Mutating a minibinder against GbsR

The target is GbsR, a MarR family DNA-binding transcriptional regulator from Bacteroidota.

Target sequence: MSILERFALTYKKDGLPPLVGKVMGLLYISDQKYFTFDEIQKIIGSSKGATSKAINLLLELNRINYIYSDKSKKKKRLFYLDIKGVFFFLELVIKNYSDQNELLKESLELRTNENEEMNEFIINSINFNSEMLNFLRTKSNQYFKQ

Starting binder sequence: SERLRQLLRDLREYFDRKAERIEEYAERTGNYANAAFLFKQLVSVFSPIFSQVRSLEAAEERR

Predicted complex (target, then binder):
Amino acid sequence: MSILERFALTYKKDGLPPLVGKVMGLLYISDQKYFTFDEIQKIIGSSKGATSKAINLLLELNRINYIYSDKSKKKKRLFYLDIKGVFFFLELVIKNYSDQNELLKESLELRTNENEEMNEFIINSINFNSEMLNFLRTKSNQYFKQ
Amino acid sequence: SERLRQLLRDLREYFDRKAERIEEYAERTGNYANAAFLFKQLVSVFSPIFSQVRSLEAAEERR
Repeated sequence: MSILERFALTYKKDGLPPLVGKVMGLLYISDQKYFTFDEIQKIIGSSKGATSKAINLLLELNRINYIYSDKSKKKKRLFYLDIKGVFFFLELVIKNYSDQNELLKESLELRTNENEEMNEFIINSINFNSEMLNFLRTKSNQYFKQ
Repeated sequence: SERLRQLLRDLREYFDRKAERIEEYAERTGNYANAAFLFKQLVSVFSPIFSQVRSLEAAEERR
């Protein structure tokens, strides 16, 4: 299985289109820092519409960014990996799991003592998530914030 | 870069340690179903982070 296909599968597991994973894979493995839309489409071997959709999603997620090729009137966007994307991804993970942890806490408040085994598991899950979130916040601050 | 390599090492060390604690929980309590759930959650959080950091670190090295 090619490395680009492995990227596609990994991203598919996170609910993202496989083509998004292929574009990310291309940008990660290539010595070429900047790519035009046409270069990406040609290498990935997909339709213009599908390629555009993948690129737009990656821009929305702050995983890639662009600059313009020249100050001339015939500008093309040059896409590249944005290292700040790792920071935004960590913040998204932290937010999503913090929201889930709050729901678990609310769920516990609605329960009685009738099933203490399940209540203890919910408490353990809350503590497990909280400790993991604290670790992620610490590393995000350590490596991406001053 | 060295910053991303150190982050990857920190993430791996934490993941391995947390996985070990989950195994100890299962052995102590006999509740292997709960342990499997916690491990799946750990993997769900860390797998995409590992992919992001490893891939970006590799891209920086190719320069």

All structures and binding effects described here are computed predictions, not measurements.

Step 1. L4→Q, in the binder's first helix, is expected to reduce affinity. The leucine rests against target F144, and the variant cannot be placed reliably on the target. A polar amide probably suits this nonpolar surface poorly. The starting design remains the parent, the best design so far, on which the next step builds.

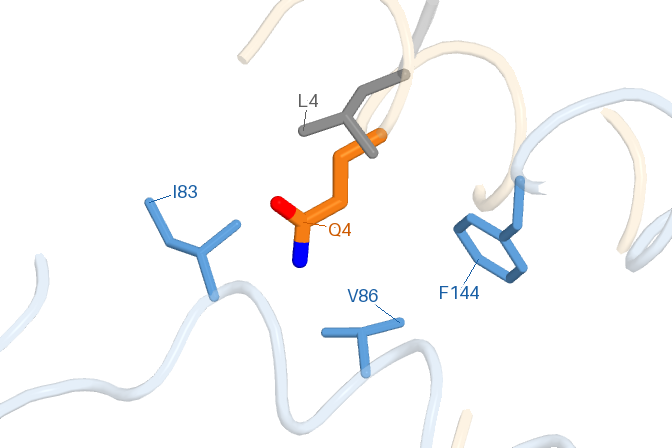
Binder L4→Q near target I83, V86 and F144, with the old side chain gray, the new one orange and target residues blue. In every panel, a dashed line is a polar contact in that particular model; the description keeps to bonds found in a majority of the models.

Step 2. R3→L/I22→S/L56→I is predicted to be neutral. Binder position 3 still meets target Y143, serine 22 lets go of target F128, and position 56 trades target L81, I83 and V86 for Y28. New contacts, including a hydrogen bond from binder Y25 to target N124, may offset the losses. The parent stays.

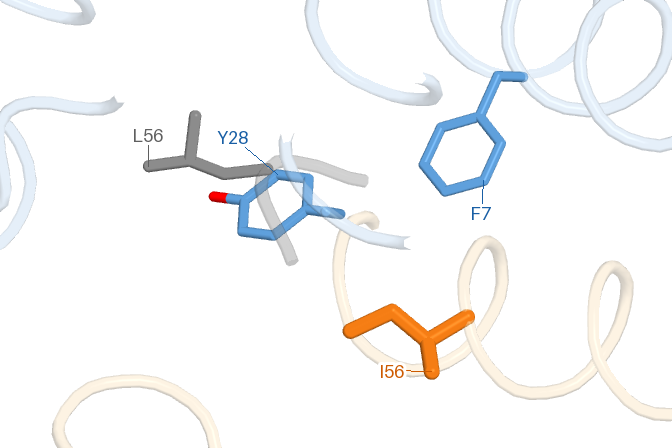
Binder L56→I near target F7 and Y28, with the parent overlaid on the new pose.

Step 3. V45→M, in the second helix, is expected to enhance affinity. Valine touches target Y97 and M132; methionine keeps both and also reaches L133 and L136. Its longer, flexible side chain seems to fill hydrophobic space that valine leaves empty. This variant becomes the parent.

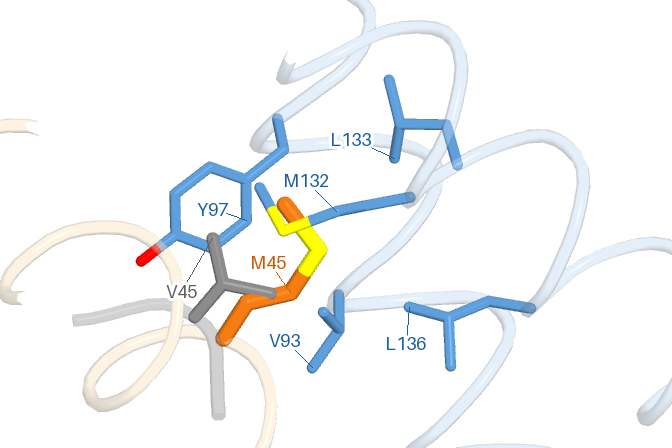
Binder V45→M among target V93, Y97, M132, L133 and L136.

Step 4. P48→V brings a large predicted loss and is dropped. The proline sits against target F89, while the variant has no dependable binding pose. Since valine is also nonpolar, what matters may be the ring's shape or its effect on the bend of the second helix.

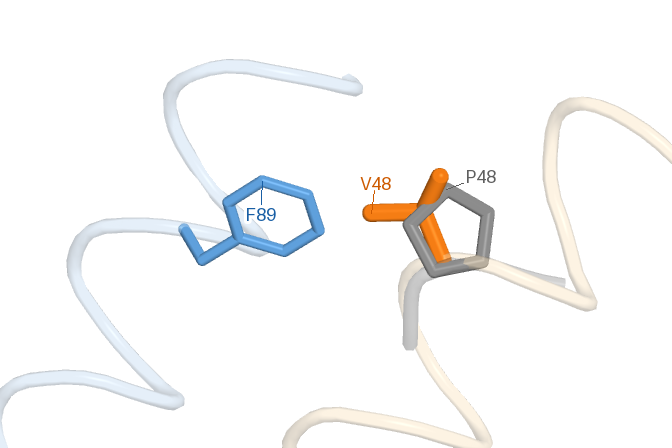
Binder P48→V beside target F89, with the variant overlaid on the parent's pose.

Step 5. L4→R/L7→V/K18→R is expected to hurt badly. In the parent, L4 touches target I83, L7 lies against target Y143 and F144, and K18 meets target F128 while forming a salt bridge with E131. The variant's placement is too uncertain to read contacts from. Charging one leucine site and shortening the other could spoil hydrophobic packing, but no single mutation can be blamed. None is kept.

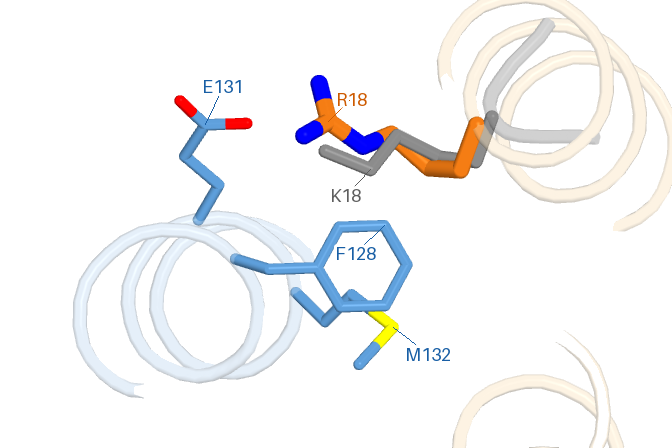
Binder K18→R near target F128, E131 and M132, overlaid on the parent's pose.

Step 6. Q6→S/F37→L/L42→G gives a much poorer predicted binder and is discarded. Leucine 37 still meets target F121, but serine 6 only grazes target Y143, glycine 42 nearly loses target M132, and the binder shifts. Glycine both removes packing surface and tends to destabilize helices, a plausible cause that this step does not isolate.

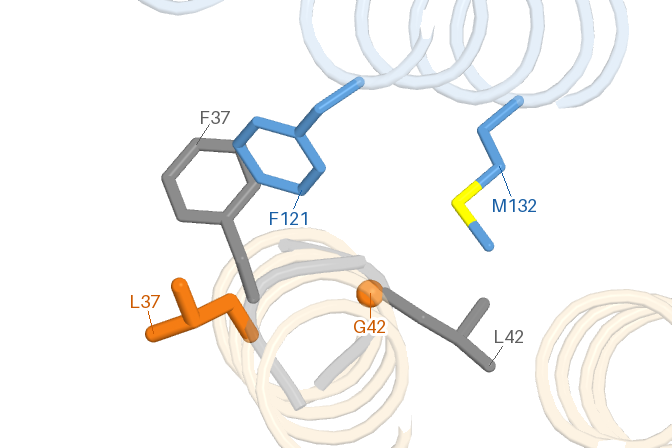
Binder F37→L/L42→G near target F121 and M132, with the parent overlaid on the new pose.

Step 7. A59→P is predicted to be strongly deleterious. The alanine has no persistent target contact in this parent; proline just brushes target F7, and the pose moves. Lacking a backbone amide hydrogen, proline probably distorts the end of the second helix. Alanine stays.

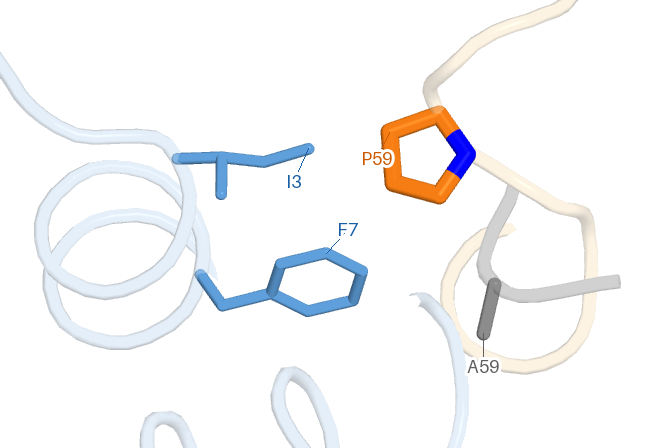
Binder A59→P near target I3 and F7, with the parent overlaid on the new pose.

Step 8. Y14→F/N34→G/R62→K is a predicted loss. Phenylalanine keeps the packing against target M132 and F135 but gives up tyrosine's hydrogen bonds to the backbone of E131 and M132. Glycine 34 hardly reaches target F121, while lysine 62 gains contact with target I29. Either of the first two changes could explain the result, and the parent stands.

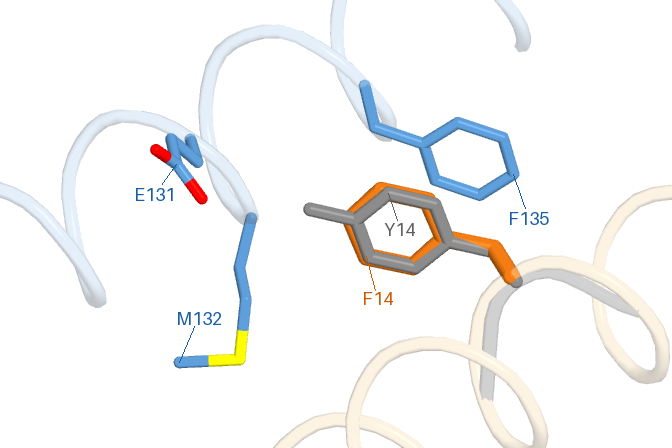
Binder Y14→F near target E131, M132 and F135, with the parent overlaid on the new pose.

Step 9. Q6→R is expected to help and is carried forward. Both side chains lie against target Y143, so the contacts do not explain the gain. Arginine's charged, flat end may simply pair better with the aromatic ring.

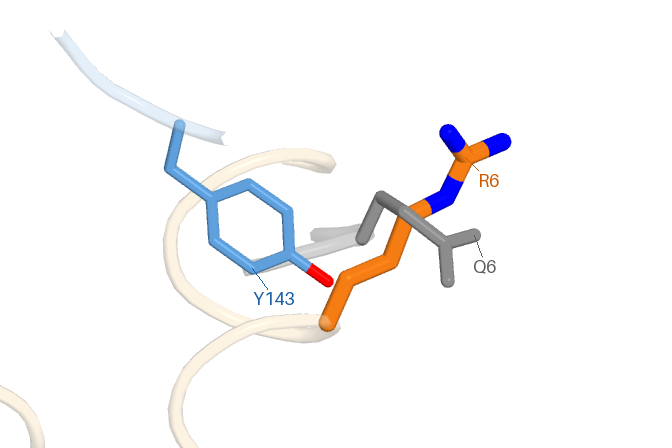
Binder Q6→R beside target Y143.

Step 10. R3→M is expected to reduce affinity. Arginine touches target I83 and Y143 and hydrogen-bonds to the Y143 backbone; methionine touches Y143 and F144 without that bond. At the binder's other end, R62 loses target I29 and R63 loses its bond to the target L27 backbone, so the cost may not be purely local. Arginine is retained.

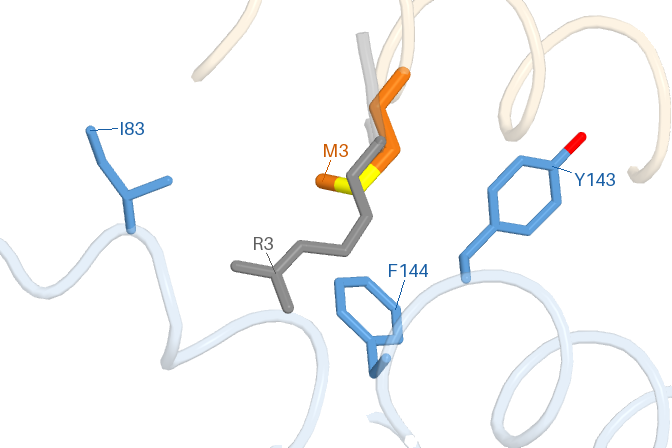
Binder R3→M near target I83, Y143 and F144.

Step 11. N34→Q/Q52→Y/S55→L brings a large predicted gain. Glutamine 34 keeps target F121 and adds hydrogen bonds to its backbone and to N124 and S125. Tyrosine 52 extends from target F89 to R63, G85 and V86, and leucine 55 adds target F7 to Y28. The larger side chains plausibly bury more nonpolar surface, though this step cannot divide the credit. All three enter the parent.

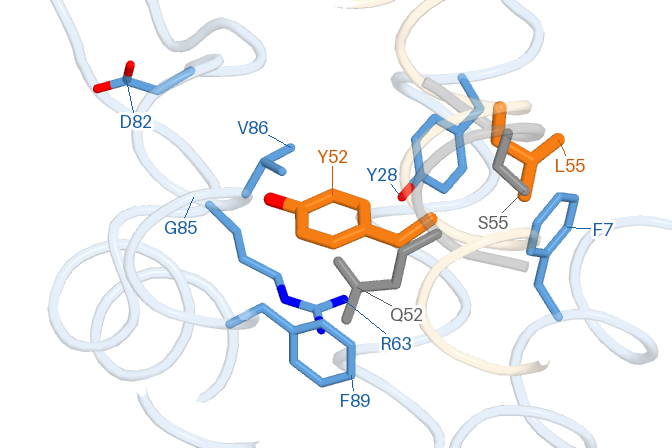
Binder Q52→Y/S55→L among target F7, Y28, R63, G85, V86 and F89.

Step 12. F37→Y leaves predicted affinity about the same and is not adopted. Either ring lies against target F121 and S125, so the hydroxyl seems to add little. A hydrogen bond from binder Q41 to target N129 appears without evident benefit.

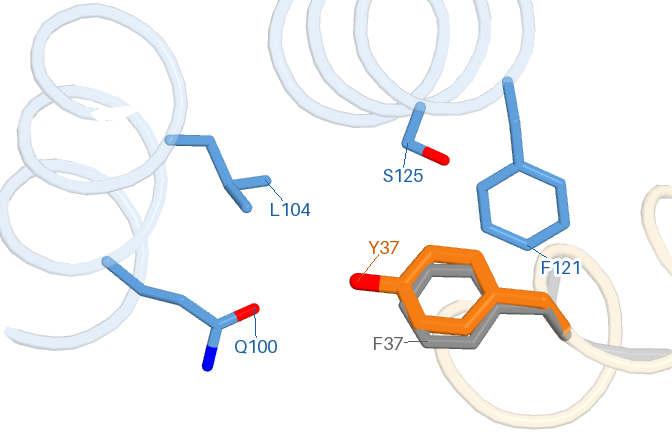
Binder F37→Y near target Q100, L104, F121 and S125.

Step 13. R3→M, now made on the current parent, is predicted to be neutral. Methionine keeps target Y143 and F144 and again forfeits the backbone hydrogen bond, so that bond alone is unlikely to explain step 10. This time the binder's far end holds its contacts, suggesting that the effect depends on the surrounding design. The parent is unchanged.

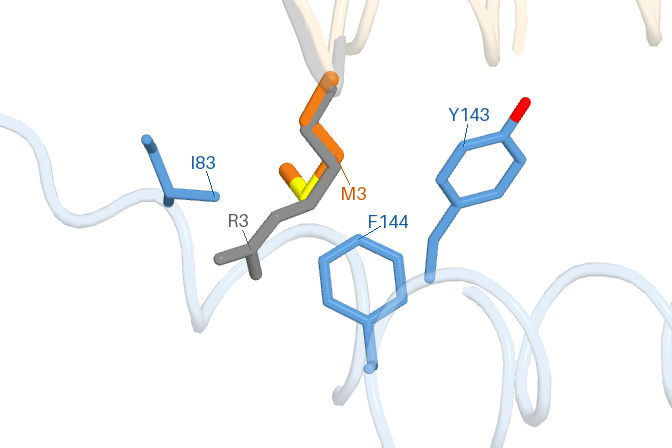
Binder R3→M beside target I83, Y143 and F144.

Step 14. R63→Q, at the binder's tail, is expected to make little difference. Glutamine preserves the contacts with target L27 and K33, adds a bond to the S30 backbone and touches D31 and Q32. Meanwhile, binder Q34 loses its bond to the target F121 backbone. Extra contacts at a mobile terminus may be worth little, and arginine stays.

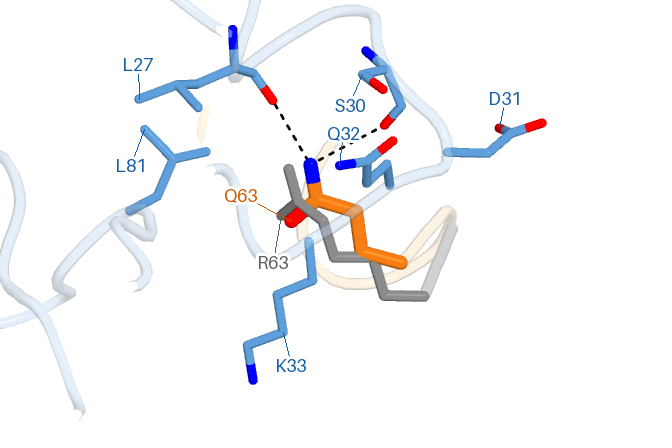
Binder R63→Q near target L27, S30, D31, Q32 and K33.

Step 15. E60→F is neither a better nor a poorer predicted binder, and is set aside. Glutamate scarcely reaches target I83, whereas phenylalanine settles against L81 and I83. The contacts do not show why this added packing brings no gain.

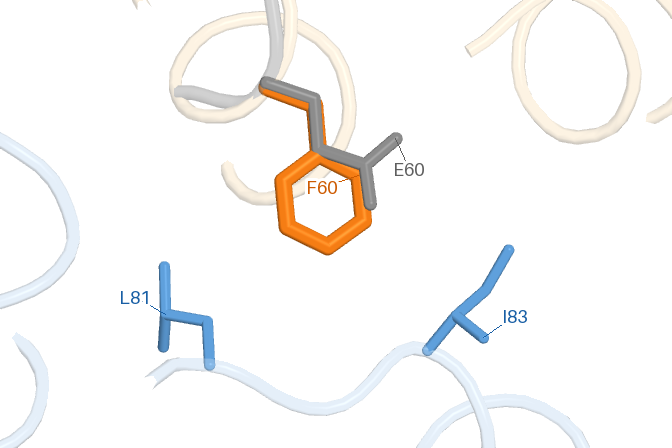
Binder E60→F beside target L81 and I83.

Step 16. Q34→N is predicted to be neutral. Restoring asparagine preserves packing against target F121 but removes the hydrogen bonds to F121, N124 and S125. Those bonds therefore appear dispensable, which points to binder Y52, L55 or both as the main source of the gain in step 11. The parent keeps glutamine.

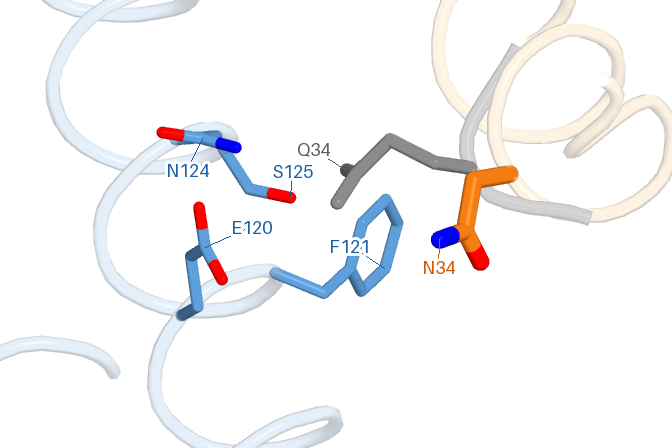
Binder Q34→N near target E120, F121, N124 and S125.

Step 17. I49→M is expected to reduce affinity sharply. Isoleucine nestles among target F89, L90, V93 and L136; methionine exchanges F89 and V93 for S140 and F144. The pose shifts, and binder R3, L4 and R6 each lose packing. This pocket seems to need a compact, branched shape, so isoleucine stays.

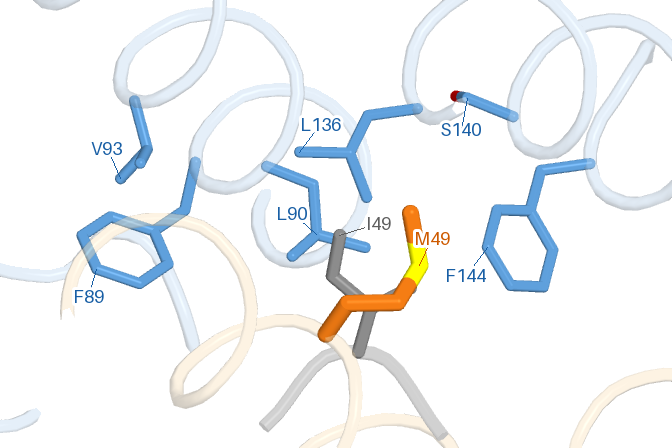
Binder I49→M among target F89, L90, V93, L136, S140 and F144.

Step 18. R3→K yields no clear predicted change and is not carried forward. Lysine reproduces arginine's packing against target Y143 and F144 and its bond to the Y143 backbone, and also touches I83. The two long, positive side chains appear interchangeable here.

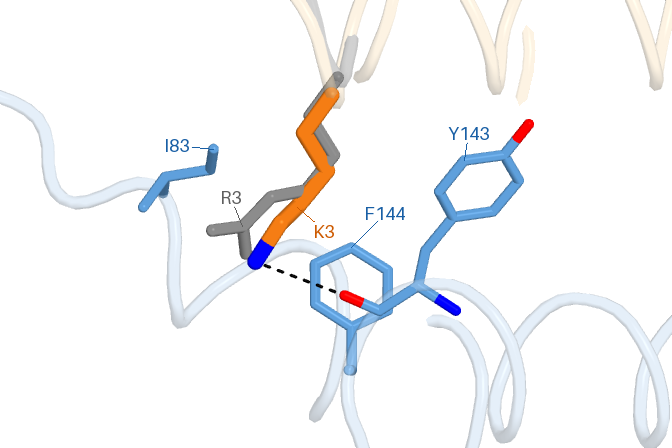
Binder R3→K near target I83, Y143 and F144.

The best design overall comes from step 11 and carries Q6→R/N34→Q/V45→M/Q52→Y/S55→L. It is a far better predicted binder than the start, with a confidently modelled interface.

Final binder sequence: SERLRRLLRDLREYFDRKAERIEEYAERTGNYAQAAFLFKQLVSMFSPIFSYVRLLEAAEERR

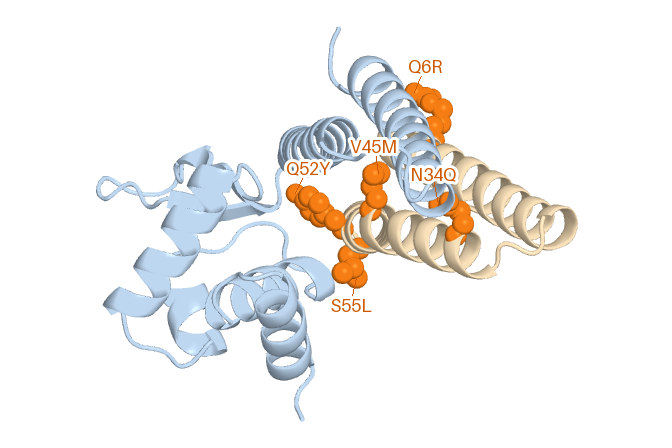
The final complex, with the target pale blue, the binder pale orange and side chains that differ from the start as orange spheres.

Against GbsR, the predictions favor well-fitted hydrophobic side chains along the binder's second helix. Position 45 prefers a long methionine reaching target L133 and L136, position 48 a proline against target F89, and position 49 a branched isoleucine against target F89, L90 and V93. Tyrosine 52 over target V86 and F89 and leucine 55 against target F7 and Y28 are favored as a pair, with their separate contributions unknown.

On the first helix, the predictions favor leucine at 4 and arginine at 6, the latter beside target Y143. Combined mutations suggest, less firmly, preserving binder L7, Y14 and K18, along with L42 on the second helix. Positions 3, 34, 37, 60 and 63 tolerate the substitutions tried in the final design, and extra contacts there bring no clear predicted benefit. The models argue against a polar residue at 4, valine at 48, methionine at 49, proline at 59 and, tentatively, glycine in place of helical side chains that touch the target.